# A nanobody interface on a pyridoxamine 5'-phosphate oxidase family protein

The surface that this nanobody covers on its target, a pyridoxamine 5'-phosphate oxidase family protein from Bacteroidota, has three parts: a helix ending in an acidic loop, a neighbouring strand, and a helical patch bearing isoleucine, alanine and tryptophan. All structures and outcomes described here are computed predictions, not laboratory measurements.

Target sequence: MTNNASEIKDLTGQAAIDRFKEIVKHEDTCLFSTNLGTVPVTTRPMGVQKVCDQGNFWFMSPADSDKNREIEADPRVQLFISNTKNYEFLSVYGHATISRDQAKIDEFFSGIHKAWFPEGKDDPRITIIKVTPEQGFYWDTKDGKLVSILKIAASAITGKTLQEGVEGNISVGR

Starting nanobody: QVQLVESGGGLVQAGGSLRLSCAASGSDFTLRNVGWYRQAPGKQRELVAAILLGVYLYYADSVKGRFTLSRDNAKNTVYLQMNSLKPEDTAVYYCNVNRLGDYWGQGTQVTVSS

Predicted complex (target, then binder):
Amino acid sequence: MTNNASEIKDLTGQAAIDRFKEIVKHEDTCLFSTNLGTVPVTTRPMGVQKVCDQGNFWFMSPADSDKNREIEADPRVQLFISNTKNYEFLSVYGHATISRDQAKIDEFFSGIHKAWFPEGKDDPRITIIKVTPEQGFYWDTKDGKLVSILKIAASAITGKTLQEGVEGNISVGR
Amino acid sequence: QVQLVESGGGLVQAGGSLRLSCAASGSDFTLRNVGWYRQAPGKQRELVAAILLGVYLYYADSVKGRFTLSRDNAKNTVYLQMNSLKPEDTAVYYCNVNRLGDYWGQGTQVTVSS
């Protein structure tokens, strides 16, 4: 599958985080999958509010949403970003946690969020979802020349040790 | 950098119509979170209508049924069709794009005379 692709690169630590930030800078809408133990998984579009210096992805979500209930039941999530204009694609597996951290709400809230939260930044239904990445893959190509496949070590992104086992290119973990 | 240019404002009699345009230029991007806001003298800026995540439409209660959003992706432009205008709709209308922060246009004046 990757035989005609460019080289495979493993990124760790800050280099992996910098790549997450760059991808989100180019495309901040992701497909956010929950209920990973089911077939089919449950997926919806969500806007990434931030990728922080620790590599975590941050989102805002209504407390009473189906996604929040699903995360509370099973915190395993999968994020996908697809940017066909830049030929960049990202797949990240991680764990989600939900909080009502007012400092994060104040940081992320903007007027457009009133469409979901009419009471503004003090709306009691606002929650913050933090996704801590454990494993991810990144694909890009420029001018049809190079496809880079990024294997992201969970311990480098989150400070947690990657599970022993399969890492690698696009074909892993079908 | 994203640059936003609003147009289409003006003076209109009550019951009339205007169409506002918000054209985006700069980096290659898709208008996924686009909001129209308005600010009347002495009042806070309020969200009037929005396209959210590229797929959901929001309208404030005060404009539902009278205002309609549309877009032309080829022109990278979002439109706000404002029908059955009332004097209470008089305000400066602003286009906003929310993408890892907010980008604002300079605004266009809408004045509805009675």

Residues are numbered sequentially along each chain, not by an antibody scheme. Each trial modifies the parent sequence, meaning the best design so far, and is compared with it. Replacements are carried forward only where stated.

## The acidic loop and the helical patch

Trial 1 makes the replacement L100N in CDR3, where the leucine rests against target V24 and D28. The variant ranks about the same and is not kept. The asparagine only grazes target K25, while binder Y56 gains contact with target P45, so hydrophobic packing at position 100 appears dispensable.

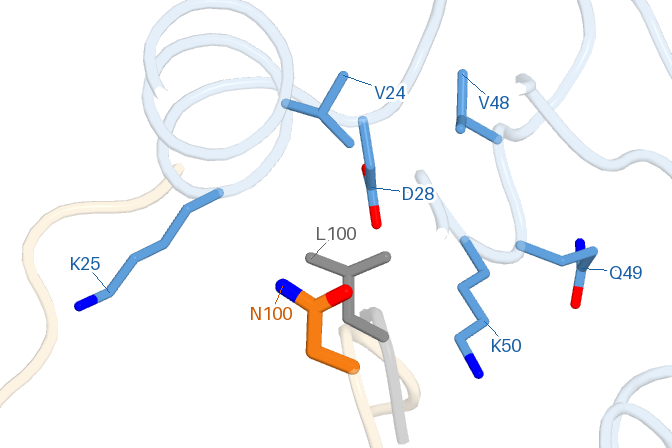
L100N near target V24, K25 and D28, with the old side chain gray, the new one orange and target residues blue. Each close-up shows one of several predicted models, with close polar atoms joined by dashes; the text follows the consensus of the predictions, so the two can differ.

Trial 2 combines A50Y and D102A. Binder A50 lies against target I112, and D102 brushes target S110. Computed binding goes down sharply, and no reliable pose emerges. Tyrosine may crowd the patch, or the aspartate may be missed; the effects cannot be separated.

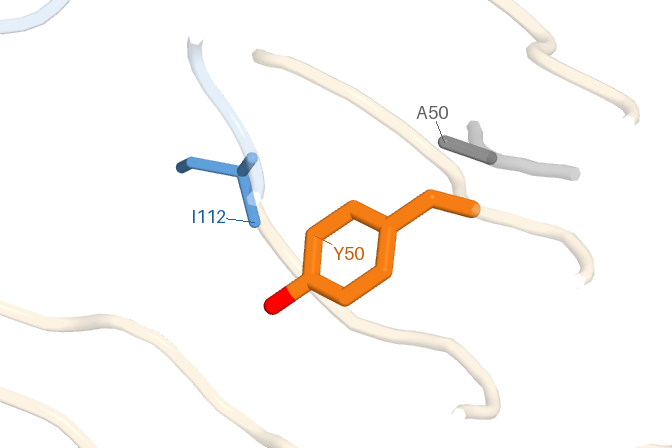
Binder replacement A50Y beside target I112.

In trial 3, I51Y and L52D alter CDR2, where I51 scarcely reaches target I112 and L52 covers target I112, A115 and W116. The pair ranks worse. Y51 remains marginal, D52 hydrogen-bonds to target W116, and binder Y56 also meets that tryptophan. Placing a charge on this nonpolar surface is a plausible cost.

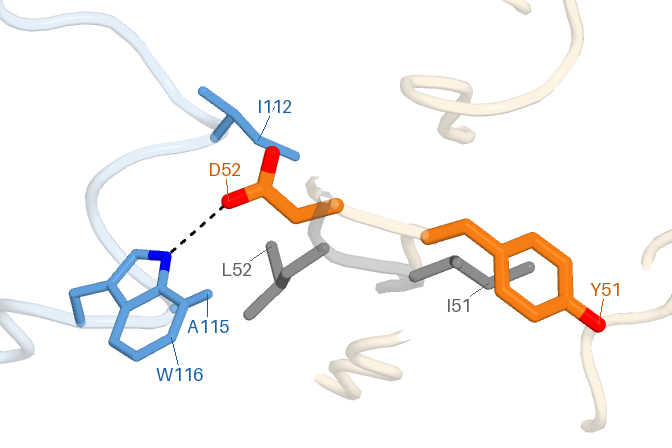
I51Y and L52D with target I112, A115 and W116.

Trial 4 introduces N33V at a CDR1 position in faint contact with target I112. It is predicted to be very harmful, leaving no dependable pose. So slight a contact does not explain this, although a β-branched side chain might distort the loop.

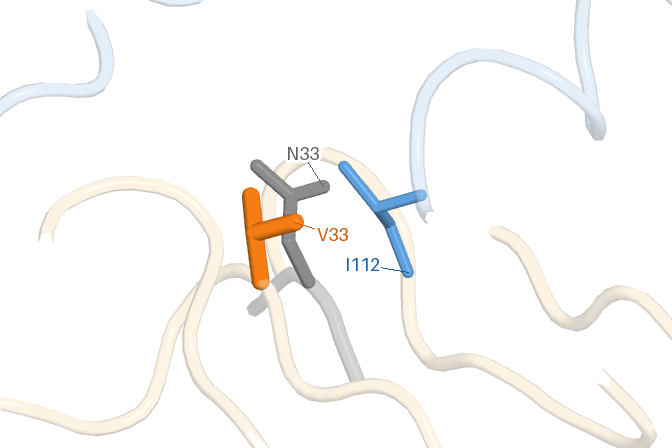
N33V next to target I112.

Trial 5 pairs Y58L with R99N. The tyrosine leans on target A115; the arginine hydrogen-bonds to the backbone of target K25 and H26 and forms a salt bridge with target D28. The variant ranks far worse and cannot be placed with confidence. Losing the arginine's polar network is a likely cause, though Y58L may contribute.

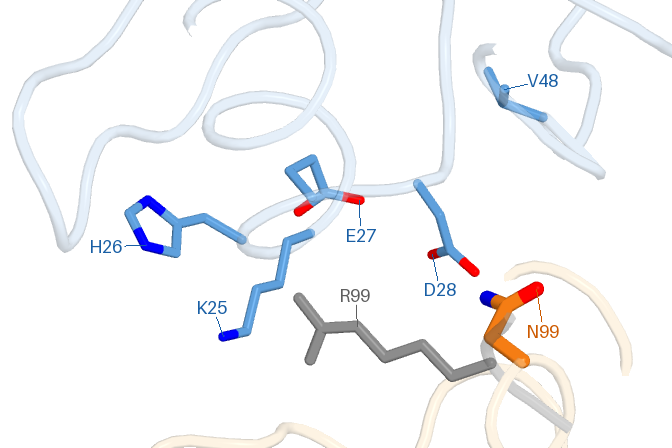
R99N, laid onto the earlier design's pose, near target K25, H26 and D28.

Trial 6 replaces the same tyrosine over target A115, this time as Y58K alone. Computed binding goes up, and K58 enters the parent sequence. The lysine lies along target A115 and W116 and hydrogen-bonds to the A115 backbone. Binder A50 trades target I112 for W116, while binder Y37 moves its hydrogen bond to the backbone of target G111. Lysine probably suits this site because its methylenes cover nonpolar surface while its amine reaches an exposed carbonyl.

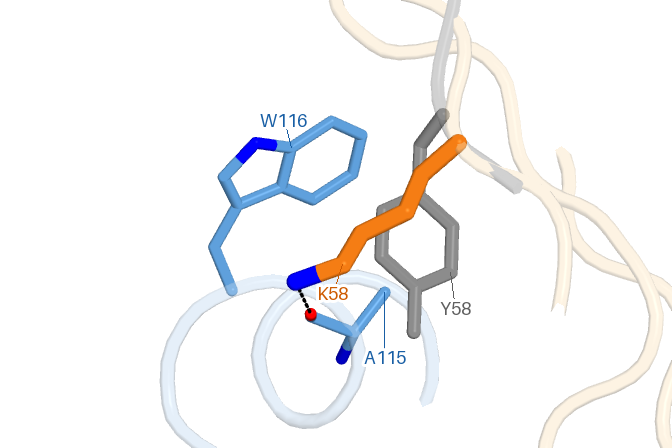
Y58K beside target A115 and W116.

## Around the patch and the neighbouring strand

Trial 7 tests N98E, at an asparagine that hydrogen-bonds to target S110 and contacts I112. The design is predicted to bind far worse. Glutamate engages target H113 instead, and binder Y37 and K58 lose their hydrogen bonds to the target backbone. The longer, charged side chain may unsettle the fit across the patch.

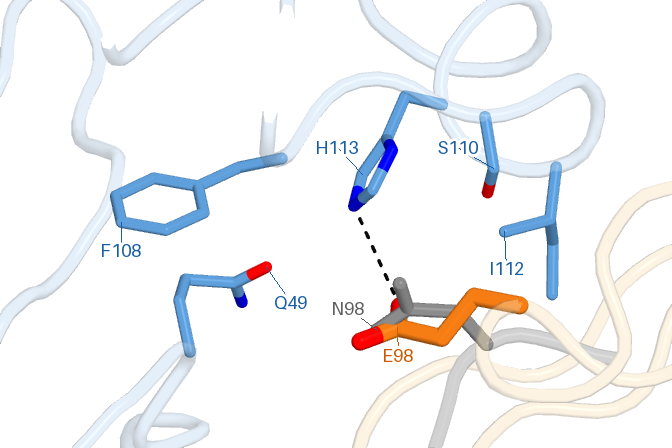
N98E among target S110, I112 and H113.

In trial 8, G35W replaces a glycine that only skims target I112. Computed binding drops steeply, with no credible pose. There is probably too little room here for an indole ring.

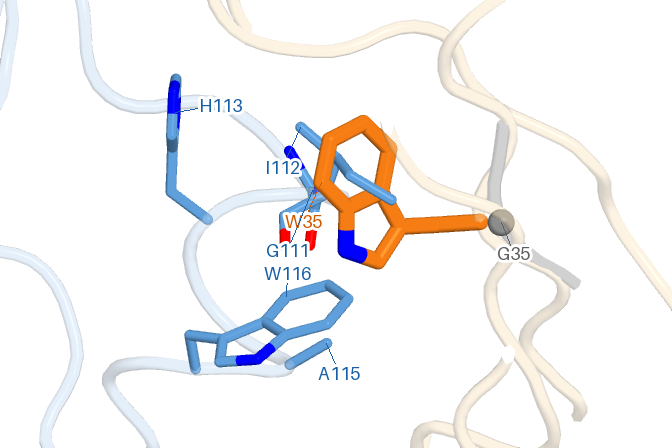
G35W, superimposed on the earlier design's pose, with target G111, I112 and W116.

Trial 9 joins L53I, at a leucine covering P45 and M46 of the target strand, to N98G, at the asparagine contacting target S110 and I112. The combination ranks worse. Isoleucine preserves the strand contacts, whereas glycine makes no lasting contact, which suggests that N98G is the costlier change.

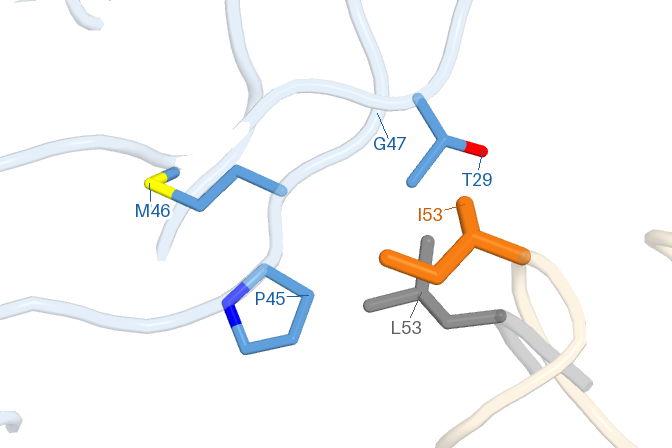
L53I against target P45, M46 and G47.

Trial 10 makes R32N and N96F. Binder R32 forms a salt bridge with target E27, while N96 touches target G111 and hydrogen-bonds to the I112 backbone. Together the replacements are predicted to be harmful. N32 hydrogen-bonds to target E27, D28 and T29, and F96 sits against target G111 and I112. These contacts apparently fail to repay the lost salt bridge and backbone bonds, including that of binder K58.

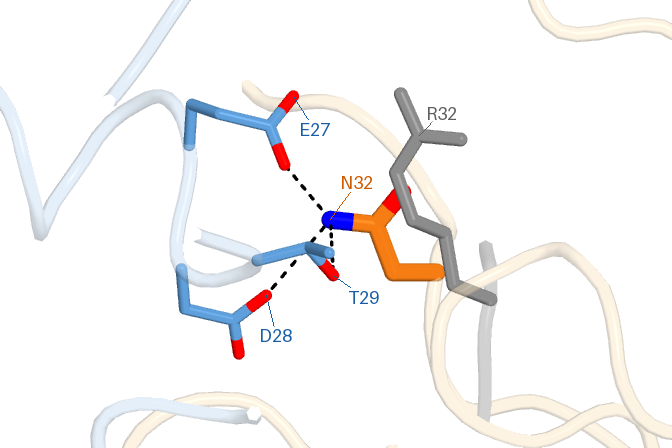
R32N with target E27, D28 and T29.

Trial 11 combines K58Y with N98P, changing the lysine on target A115 and W116 and the asparagine on target S110 and I112. Computed binding goes down. The pose shifts, tyrosine retains only packing against target A115, and proline hardly reaches the target. Undoing trial 6 could itself explain the decline, so proline's share is uncertain.

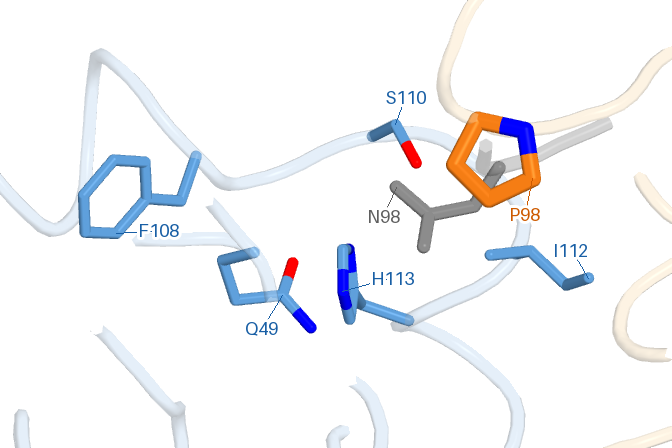
N98P near target S110 and I112.

In trial 12, N33S accompanies L52P. Binder N33 lightly touches target D28 and I112, and L52 rests on target W116. The variant ranks far worse. Serine grazes target I112 and proline contacts I112, A115 and W116, but binder A50 and K58 lose hold of that tryptophan, and K58 loses its backbone bond. Proline may reshape CDR2 at its neighbours' expense.

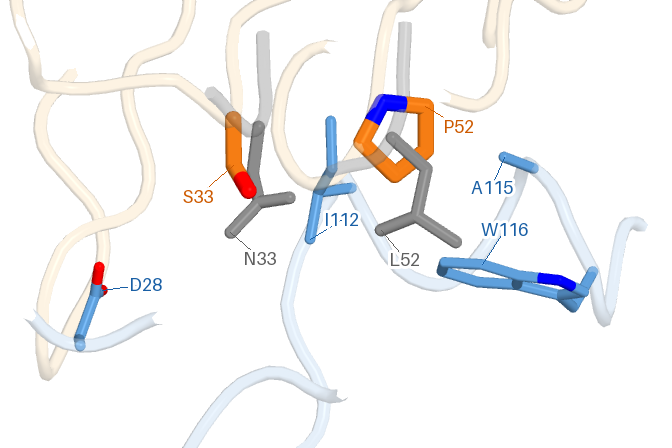
L52P and N33S with target D28, I112, A115 and W116.

## The CDR3 and CDR1 contacts

Trial 13 applies L100A to the leucine lying on target V24 and D28. This design is predicted to bind worse. Alanine has no persistent contact, and binder K58 loses its bond to target A115. Since asparagine is tolerated here, side-chain size may matter more than hydrophobicity.

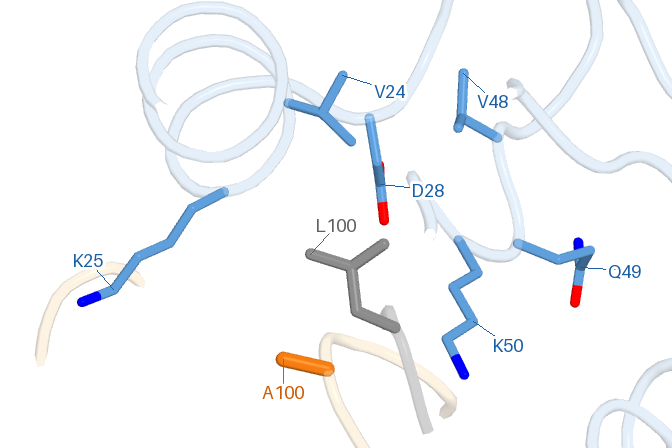
L100A near target V24, K25 and D28.

Trial 14 couples L52Y, at the leucine on target W116, with R99G, at the arginine holding target K25, H26 and D28. The result ranks worse. Tyrosine contacts target I112 and W116, but glycine offers no stable contact. Removal of the arginine is the likelier cause, although it is not isolated.

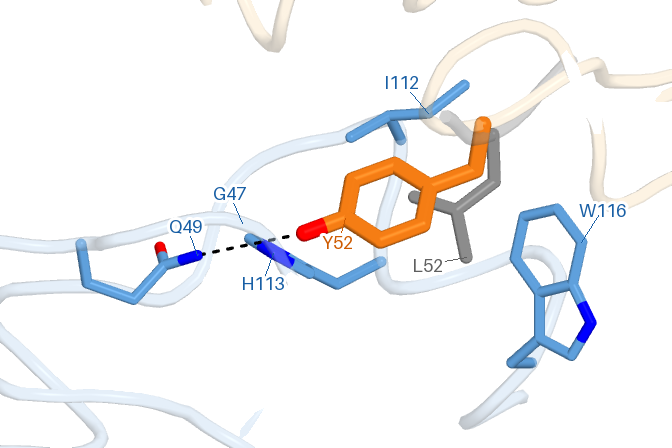
L52Y beside target I112 and W116.

Trial 15 makes D102G, where the aspartate now lies against target S110 and hydrogen-bonds to the G111 backbone. Computed binding falls a long way. Glycine only brushes target S110, and binder N98 also loses its packing there. The carboxylate probably secures the start of the target helix by accepting a bond from a backbone amide.

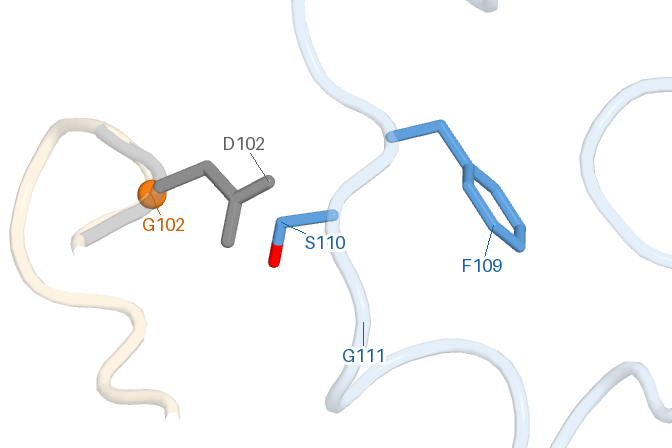
D102G with target F109, S110 and G111.

Trial 16 brings together L31I and R99K. Binder L31 has no regular target contact, while R99 engages target D28 and the backbone of K25 and H26. The pair is predicted to be harmful. I31 stays out of contact, and lysine keeps the salt bridge and the bond to target K25 but loses H26. An amine seemingly cannot match the spread of hydrogen-bond donors on arginine.

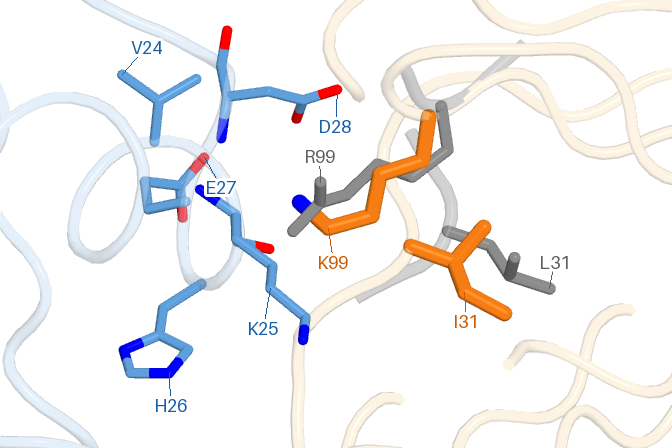
R99K and L31I with target K25, H26 and D28.

Trial 17 combines R32K, at the salt bridge to target E27, with N33S, at the asparagine grazing target D28 and I112. The variant ranks better, and both replacements are kept. Lysine preserves the salt bridge and serine settles against target I112. Binder N96 gains packing on target I112 and a bond to the G111 backbone, although binder N98 loses its bond to target S110. The smaller serine may permit a closer fit, but neither replacement can be credited alone.

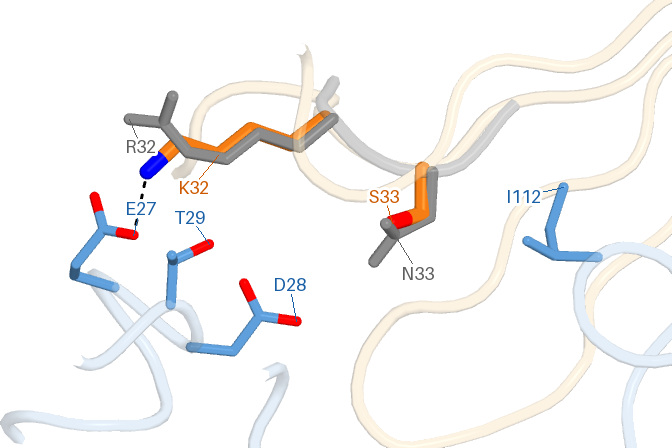
R32K and N33S with target E27, D28, T29 and I112.

## The interface as a whole

The best design carries R32K, N33S and Y58K. It ranks far better than the starting nanobody, and its interface is predicted with confidence.

Final sequence: QVQLVESGGGLVQAGGSLRLSCAASGSDFTLKSVGWYRQAPGKQRELVAAILLGVYLKYADSVKGRFTLSRDNAKNTVYLQMNSLKPEDTAVYYCNVNRLGDYWGQGTQVTVSS

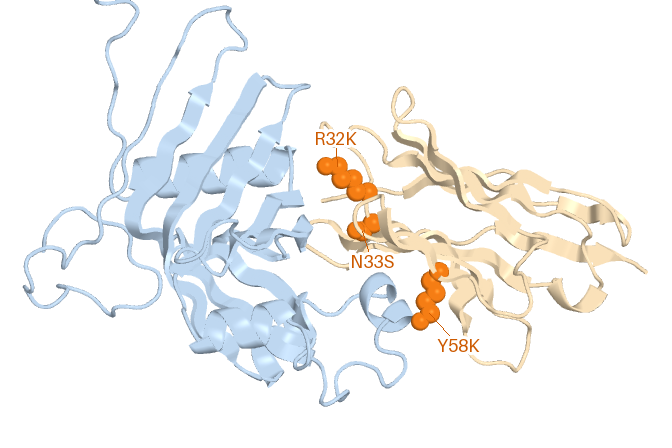
The whole final complex, with the target pale blue, the binder pale orange and side chains that differ from the start as orange spheres.

At the target's acidic loop, the predictions favor positive charge: arginine at binder position 99, reaching both target D28 and the adjacent backbone, and a basic residue at 32, facing target E27. Binder position 100 appears to need more bulk than alanine, but may be polar.

Over target I112 and W116, they favor nonpolar packing from binder A50 and L52, with a small polar residue at 33, while binder L53 covers the target strand. Around this patch, they favor side chains that hydrogen-bond to the target backbone, notably binder K58 and D102, supported by Y37 and N96. Asparagine remains the preferred residue at 98.

The clearest things to avoid in the binder are valine at 33, tryptophan at 35, glutamate at 98 and removal of the aspartate at 102. Paired replacements also caution, less firmly, against bulk at 50 and against aspartate or proline at 52. Across these models, new side-chain contacts seldom compensate for lost hydrogen bonds to the target backbone.